# Fitting a minibinder to a Marinomonas ferredoxin subunit

How can a helical binder fit a surface that mixes acidic side chains, small hydroxyl groups and hydrophobic patches, mostly on loops? Covering nonpolar groups is generally favorable, but polar groups that lose their water need new partners. The target posing this problem is the ferredoxin subunit of a nitrite reductase or ring-hydroxylating dioxygenase from Marinomonas.

Target sequence: MLQLTRDEVEKIQTLSNEQNLTLTLNGTHILALKFNGQYHIYENHCPHLNKRLANDSIHCFDETFTLIECQFHSAQFHPTSGACVSGPCLGQSLKRYQLTEQEGQFYLLAT

Starting minibinder, 82 residues: MSEERIRNIRMMRRIKRLVYRVEKNVSPEEFIDWVRSMLRQFQKRNRELWEMFIEFLRELAKEKPEYAEDLNELIESFLRNQ

Structure prediction before any mutation:
Amino acid sequence: MLQLTRDEVEKIQTLSNEQNLTLTLNGTHILALKFNGQYHIYENHCPHLNKRLANDSIHCFDETFTLIECQFHSAQFHPTSGACVSGPCLGQSLKRYQLTEQEGQFYLLAT
Amino acid sequence: MSEERIRNIRMMRRIKRLVYRVEKNVSPEEFIDWVRSMLRQFQKRNRELWEMFIEFLRELAKEKPEYAEDLNELIESFLRNQ
């Protein structure tokens, strides 16, 4: 389980549509984004080449802002499930997390 | 034909291929949610693409009866609010 601070939770929960946020939690790189009014959380890692999907300079969205797109090989993923829909990662999915609260502390659990 | 129209026609060809790829690789609910987001993006950014996409969705609803109710409801929702 990856623990978050309240400030990090607030940053995720205050994302706007078409925005993403990157975090590093105990060495794990995290991508959070908002799509159709709901936030979604993934490992910030393209399955094909172990590359970041987003960083401080580069957002994770394709040109339509409706898909997640890896900049290195143009693999595209559905934002709600992380399922690859196009490119070299077909049949694979982004590693997904769910934000949870236990005993007043916040964690990401892999789903 | 104008440069913009040529660009939009080429863009719509890419979008149509993308629609079939997305539909094949996600659940029906995820597909409809994605189509809704495409409609929103076109509506605010490119009216010609929006109109072309609406017409494509009408044809898709005929081709894929399993999506017809959801696609027609999306189309009517966006037309009602334009």

Every structure and binding outcome here is computed, and none is measured. Each design modifies the reference, meaning the best binder so far, and is compared with it. Substituted residues always belong to the binder.

## 1. Position 22

Q: Val22, on helix 1, rests against target Val85. Is methionine in its place a good or bad idea for binding?

A: A bad idea: predicted binding drops sharply, and the start remains the reference. No reliable bound arrangement emerges. A long, flexible side chain may fit here less well than a compact, branched one.

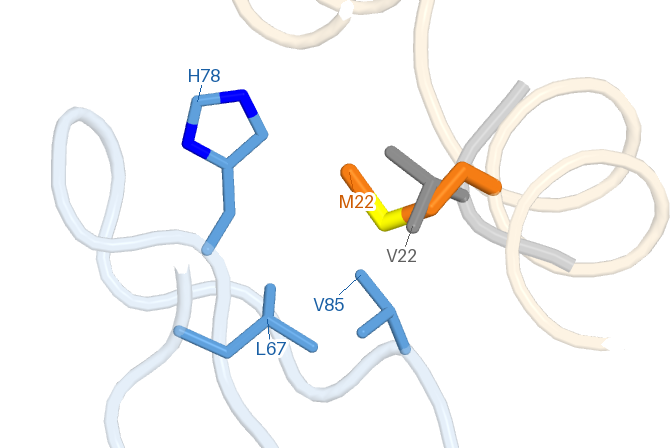
Methionine in place of Val22 near target Leu67, His78 and Val85, with the old side chain gray, the new one orange and target residues blue. In every panel, a dashed line is a polar contact in that particular model; the description keeps to bonds found in a majority of the models.

## 2. Positions 22, 26, 30 and 37

Q: Binder Val22 touches target Val85, Val26 and Glu30 meet target His78, and Ser37 meets target Phe35. Estimate the effect of tyrosine in place of both Val22 and Glu30, serine in place of Val26 and asparagine in place of Ser37.

A: They likely impair binding severely, according to the prediction. The binder cannot be placed with confidence. The bulky rings might crowd the interface, but no substitution is tested separately.

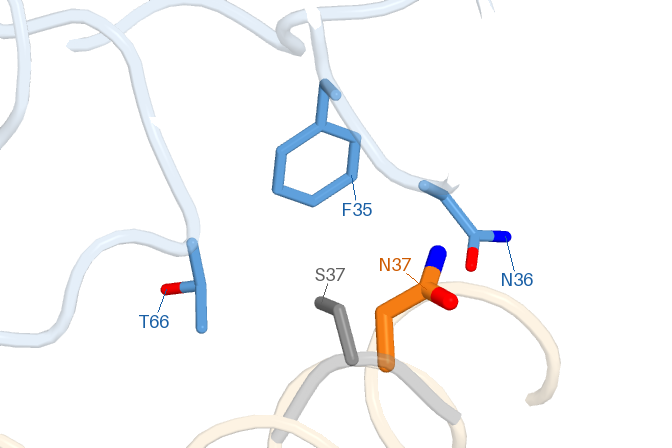
Asparagine in place of Ser37, with target Phe35, Asn36 and Thr66.

## 3. Positions 21, 33, 40 and 44

Q: Binder Arg21 hydrogen-bonds to target Ser86, Asp33 and Arg40 to target Asn36, and Lys44 pairs with target Glu18. With methionine in place of Arg21 and Lys44, threonine in place of Asp33 and isoleucine in place of Arg40, does the binder hold on more tightly?

A: Seemingly not; its modelled grip loosens greatly. There is no trustworthy complex to inspect, though the combined loss of polar links is a plausible cause.

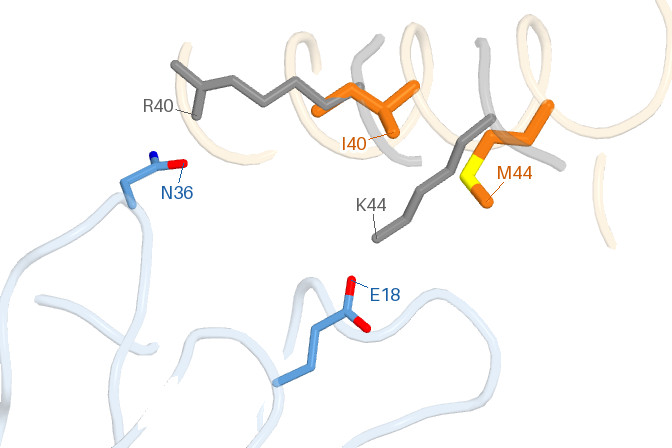
Methionine in place of Lys44 and isoleucine in place of Arg40, overlaid on the reference pose near target Glu18 and Asn36.

## 4. Positions 18, 26, 33 and 34

Q: Binder Leu18, Val26 and Asp33 contact target Leu67, His78 and Asn36 respectively, while Trp34 covers target Thr66 and Leu67. How does affinity change with histidine in place of Leu18, threonine in place of Val26, tyrosine in place of Asp33 and methionine in place of Trp34?

A: Predicted affinity falls steeply. The docking becomes uncertain, perhaps because several nonpolar contacts are disturbed together.

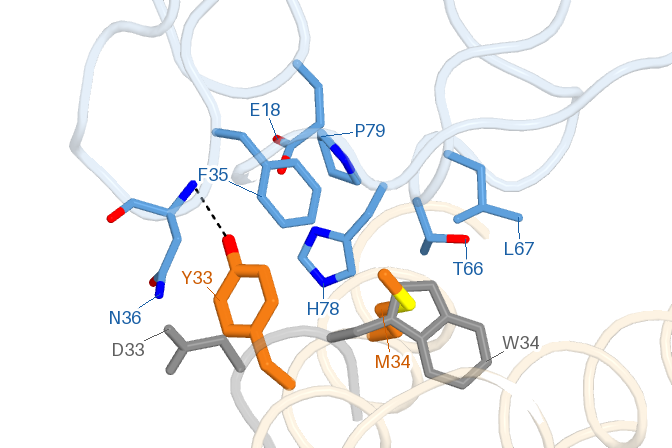
Methionine in place of Trp34 and tyrosine in place of Asp33, with target residues including Asn36, Thr66, Leu67 and His78.

## 5. Positions 30 and 44

Q: Binder Glu30 contacts target His78 and Ser81, and Lys44 forms a salt bridge with target Glu18. Serine in place of Glu30 with histidine in place of Lys44: good idea or bad?

A: Bad, as computed binding is much weaker. No convincing pose results. Serine offers less packing surface and histidine is mostly uncharged, so either could contribute.

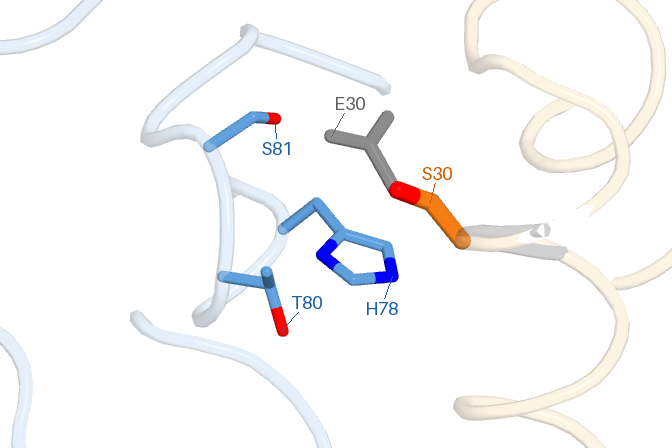
Serine in place of Glu30, overlaid on the reference pose near target His78, Thr80 and Ser81.

## 6. Position 45

Q: Arg45, on helix 2, pairs with target Glu18. Estimate whether valine in its place improves, impairs or maintains binding.

A: It is predicted to impair binding heavily. The binder finds no dependable placement. Valine has neither the reach nor the charge for a salt bridge, which suggests that this pairing matters.

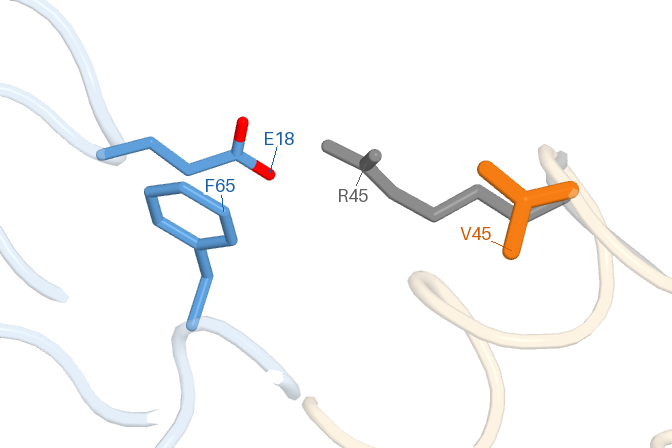
Valine in place of Arg45, overlaid on the reference pose near target Glu18 and Phe65.

## 7. Position 30

Q: Glu30, on helix 2, lies against target His78, makes a backbone hydrogen bond with it and also bonds to target Ser81. Does a design with isoleucine in place of Glu30 hold on more tightly?

A: Seemingly yes, and the predicted gain is large. This design becomes the reference.

Ile30 still leans on target His78, without those hydrogen bonds. Its neighbors switch partners: binder Asp33 now bonds to target His78, Val26 meets target Val85, and Asn25 meets target Leu90. A nonpolar side chain probably suits this spot because burying a carboxylate costs more than its bonds repay.

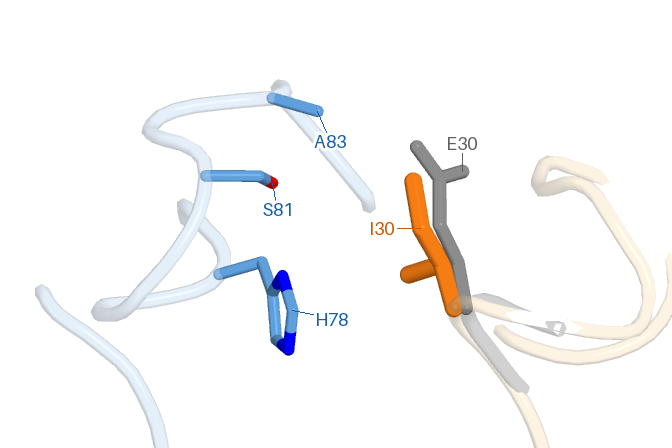
Isoleucine in place of Glu30 near target His78, Ser81 and Ala83, with the old binder overlaid on the new pose.

## 8. Positions 25 and 41

Q: Binder Asn25 touches target Leu90, while Gln41 hydrogen-bonds to the target's Glu18 and Phe65 backbone. How do histidine in place of Asn25 and asparagine in place of Gln41 change affinity?

A: They lower the computed affinity greatly, leaving the complex unresolved. The shorter amide may miss its partners, or the histidine ring may fit poorly.

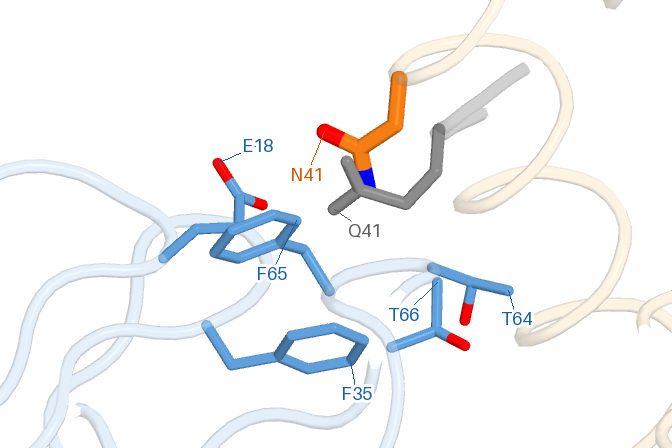
Asparagine in place of Gln41, with target Glu18, Phe35, Thr64, Phe65 and Thr66.

## 9. Positions 21, 33, 38 and 45

Q: Binder Arg21 meets target Ser86, Asp33 bonds to target His78 and Thr80, Met38 covers target Thr64 and Thr66, and Arg45 pairs with target Glu18. Is it a good idea to put serine in place of Arg21, threonine in place of Asp33, arginine in place of Met38 and isoleucine in place of Arg45?

A: No; predicted binding drops a long way. No credible pose appears. Losing Arg45 could be enough, judging by design 6, though the other substitutions may contribute.

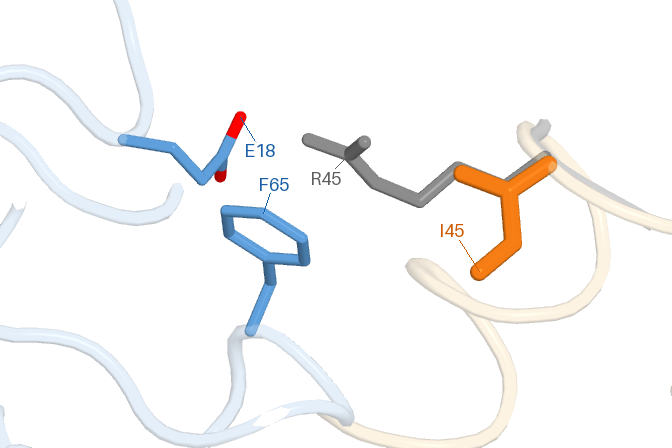
Isoleucine in place of Arg45, overlaid on the reference pose near target Glu18 and Phe65.

## 10. Positions 11 and 26

Q: Met11 on helix 1 touches target Glu63, and Val26 in the following loop touches target Val85. Estimate the effect of serine in place of Met11 and lysine in place of Val26.

A: The pair is expected to impair binding severely. The modelled placement is unreliable. A charge beside target Val85 may be costly, as may shortening binder residue 11.

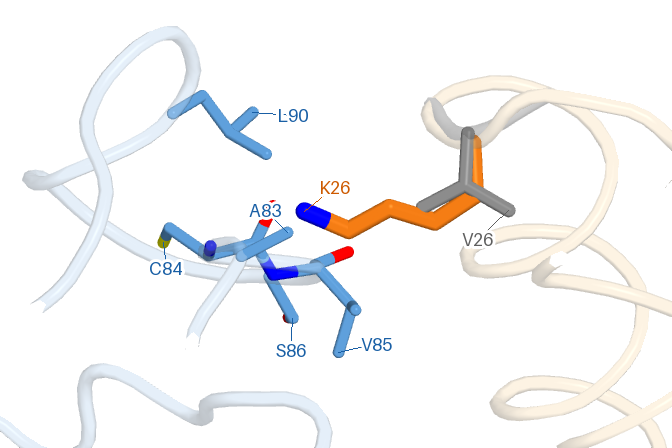
Lysine in place of Val26, overlaid on the reference pose near target Ala83, Cys84, Val85, Ser86 and Leu90.

## 11. Positions 22 and 37

Q: Binder Val22 sits against target Val85, and Ser37 against target Phe35. Do isoleucine in place of Val22 and asparagine in place of Ser37 tighten the hold?

A: Seemingly yes; predicted binding improves, and both pass into the new reference.

Ile22 reaches target Leu67 as well as Val85. Asn37 keeps target Phe35, adds target Thr66 and hydrogen-bonds to target Asn36, while binder Arg21 leaves target Ser86. Modestly longer side chains may fill the interface better, but the credit cannot be divided. Asn37 also appears in design 2, so a poor combination need not condemn each member.

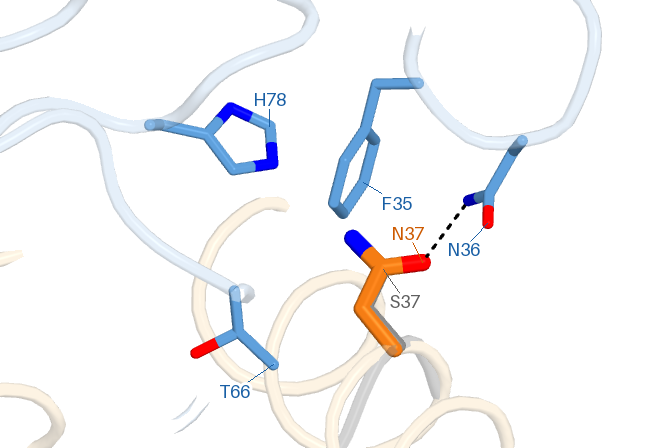
Asparagine in place of Ser37, with target Phe35, Asn36, Thr66 and His78.

## 12. Positions 25 and 44

Q: Binder Asn25 touches target Leu90 and bonds to the backbone of target Val85, while Lys44 pairs with target Glu18. How do leucine in place of Asn25 and glutamate in place of Lys44 change affinity?

A: Modelled affinity is far lower, with no well-defined complex. Leucine's side chain cannot hydrogen-bond, and glutamate would face a like charge. Either could explain the loss.

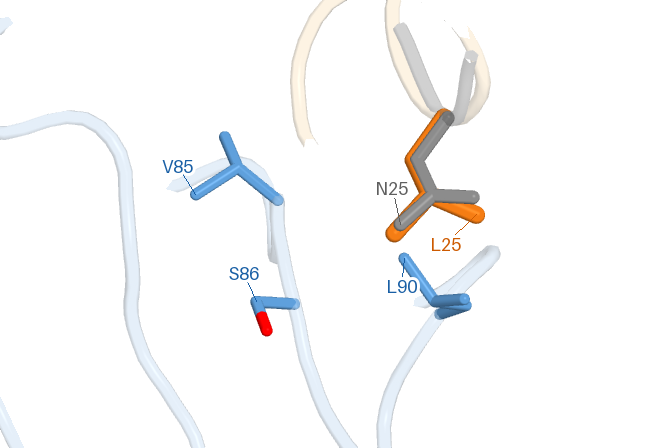
Leucine in place of Asn25, overlaid on the reference pose near target Val85, Ser86 and Leu90.

## 13. Position 40

Q: Arg40, on helix 2, only grazes target Asn36. Glutamate in its place: good or bad for binding?

A: Bad; predicted binding falls sharply. Glu40 also just brushes target Asn36, so the contacts do not explain the result. Longer-range repulsion from the site's acidic residues is one possibility.

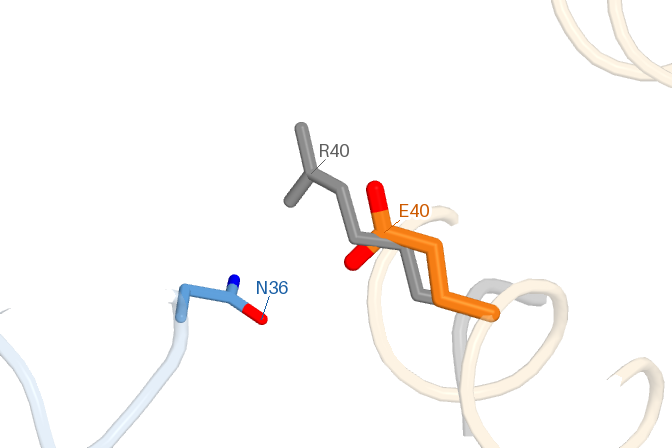
Glutamate in place of Arg40, with target Asn36.

## 14. Positions 34, 38, 41 and 72

Q: Binder Trp34 bonds to target Thr66 and touches target Leu67, Met38 covers target Thr64 and Thr66, and Gln41 engages target Glu18, Phe65 and Thr66. Asn72, on helix 4, has no lasting target contact. Estimate the effect of isoleucine in place of Trp34, lysine in place of Met38, serine in place of Gln41 and glutamine in place of Asn72.

A: Together they are predicted to improve binding, and this design becomes the reference.

Ile34 nestles among target Leu67, His78 and Val85. Lys38 forms a salt bridge with target Asp62 and hydrogen-bonds to target Thr64 and Thr66. Ser41 bonds to the backbone of target Thr64, and Gln72 stays uninvolved. Elsewhere, binder Ile15 and Phe42 reach target Thr64, and Arg40 bonds to target Asn36. Binder Leu18 and Ile22 lose target Leu67, and Asn25 loses its bond to target Val85.

Smaller residues at 34 and 41 may let helix 2 settle closer while lysine complements the acidic loop, although no single cause is isolated.

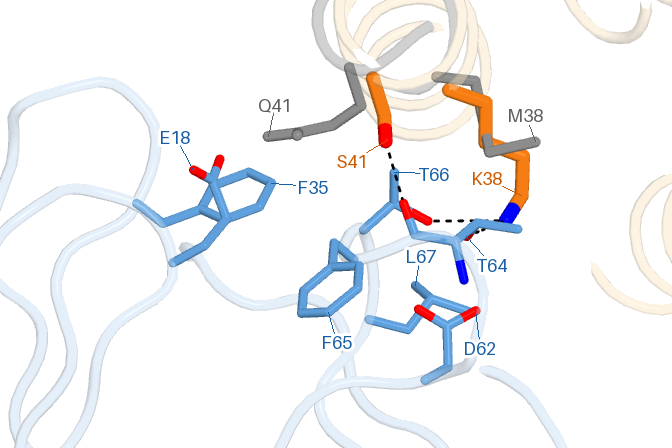
Serine in place of Gln41 and lysine in place of Met38, with target residues including Glu18, Asp62, Thr64 and Thr66.

## 15. Positions 11, 15, 38 and 61

Q: Binder Met11 touches target Glu63, Ile15 touches target Thr64, and Lys38 bonds to target Asp62, Thr64 and Thr66. Ala61, on helix 3, makes no regular target contact. Is the hold tighter with leucine in place of Met11 and Lys38, valine in place of Ile15 and arginine in place of Ala61?

A: Seemingly not; the predicted grip stays similar, and the reference is kept. Leu11 retains target Glu63, Val15 scarcely reaches target Thr64, and Arg61 finds no partner. Leu38 lies against target Thr64 and Thr66, and binder Leu18 regains target Leu67. Nonpolar packing may offset the lost polar bonds.

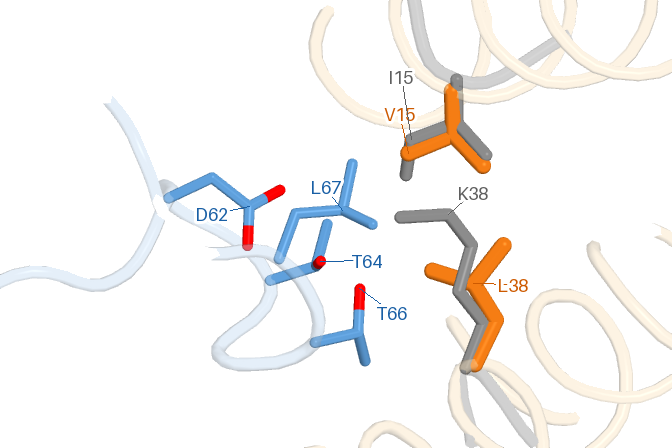
Leucine in place of Lys38 and valine in place of Ile15, with target Asp62, Thr64, Thr66 and Leu67.

## 16. Positions 33 and 38

Q: Binder Asp33 hydrogen-bonds to target His78, and Lys38 engages target Asp62, Thr64 and Thr66. How do glutamate in place of Asp33 and leucine in place of Lys38 change affinity?

A: They probably lower it, by the prediction. Leu38 packs as in design 15, and Glu33 bonds to target His78 and Thr80. However, binder Ile30 and Ile34 both lose target His78, and Ile34 also loses target Leu67. Since design 15 tolerates Leu38, albeit in different company, the longer glutamate may be what disturbs this packing.

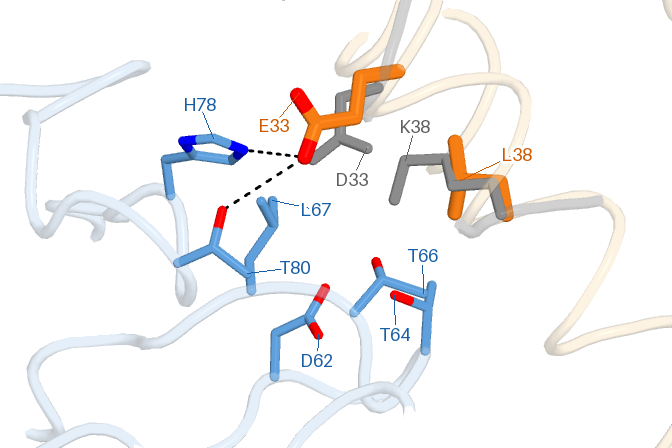
Leucine in place of Lys38 and glutamate in place of Asp33, with target residues including Asp62, Thr64, Thr66, His78 and Thr80.

## 17. Positions 34 and 40

Q: Binder Ile34 contacts target Leu67, His78 and Val85, and Arg40 bonds to target Asn36. Are serine in place of Ile34 and threonine in place of Arg40 a good or bad idea?

A: A bad one, with a large drop in predicted binding. Ser34 hydrogen-bonds to target His78, Thr40 has no steady partner, and the binder shifts, with Ile22 and Asn25 leaving target Val85 and Leu90. Losing a hydrophobic anchor, a positive charge or both is the likely cause.

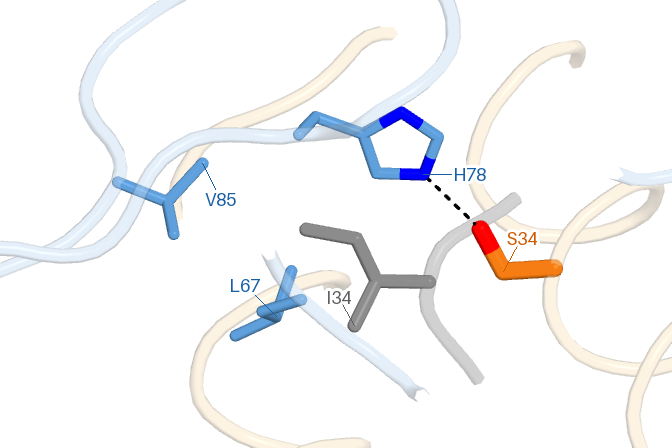
Serine in place of Ile34, with target Leu67, His78 and Val85.

## 18. Positions 11 and 22

Q: Binder Met11 touches target Glu63, and Ile22 touches target Val85. Estimate the effect of glutamine in place of Met11 and valine in place of Ile22.

A: Computed binding is roughly maintained, so the reference stands. Both new residues keep the same partners. Position 11 seems to allow some variety, and valine may serve as well as isoleucine at 22 in this setting.

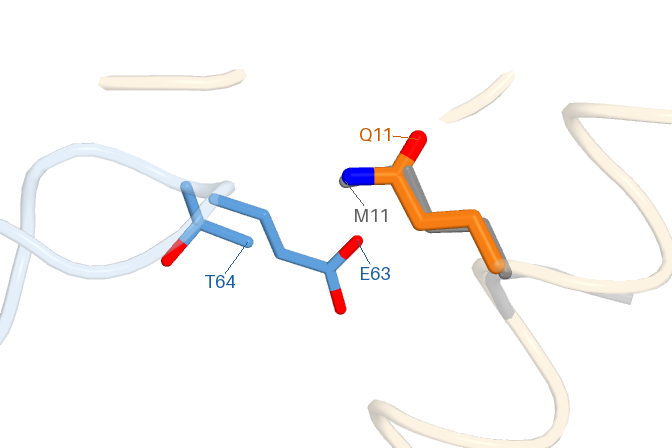
Glutamine in place of Met11, with target Glu63 and Thr64.

## What this target wants from a binder

Design 14 is the best overall and is predicted to bind far better than the start. It carries Ile22, Ile30, Ile34, Asn37, Lys38, Ser41 and Gln72, and its interface is modelled with confidence.

Final sequence: MSEERIRNIRMMRRIKRLVYRIEKNVSPEIFIDIVRNKLRSFQKRNRELWEMFIEFLRELAKEKPEYAEDLQELIESFLRNQ

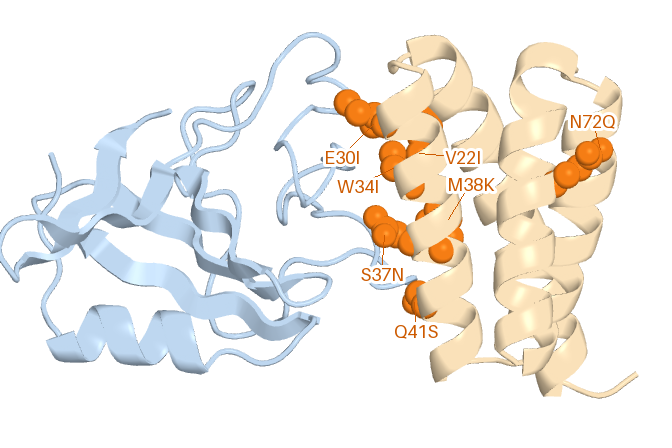
The final complex, with the target pale blue, the binder pale orange and side chains that differ from the start as orange spheres.

The predictions favor branched hydrophobic side chains at binder positions 22, 26, 30 and 34, covering the target's Leu67, His78 and Val85 patch. Isoleucine at 30 has the clearest support, being the only gain traced to a single substitution.

Around that patch they favor short polar residues: Asp33 for target His78, Asn37 for target Asn36, Ser41 for the backbone of target Thr64, and Asn25 beside target Leu90. They also favor positive charge along helix 2, with Arg40 near target Asn36 and Lys44 and Arg45 facing target Glu18. Lys38 complements target Asp62, though leucine serves comparably in one combination.

The predictions argue most directly against methionine at 22, glutamate at 40 and removing Arg45. Evidence from combined substitutions also discourages polar residues at 26, serine at 34 and glutamate at 33 or 44.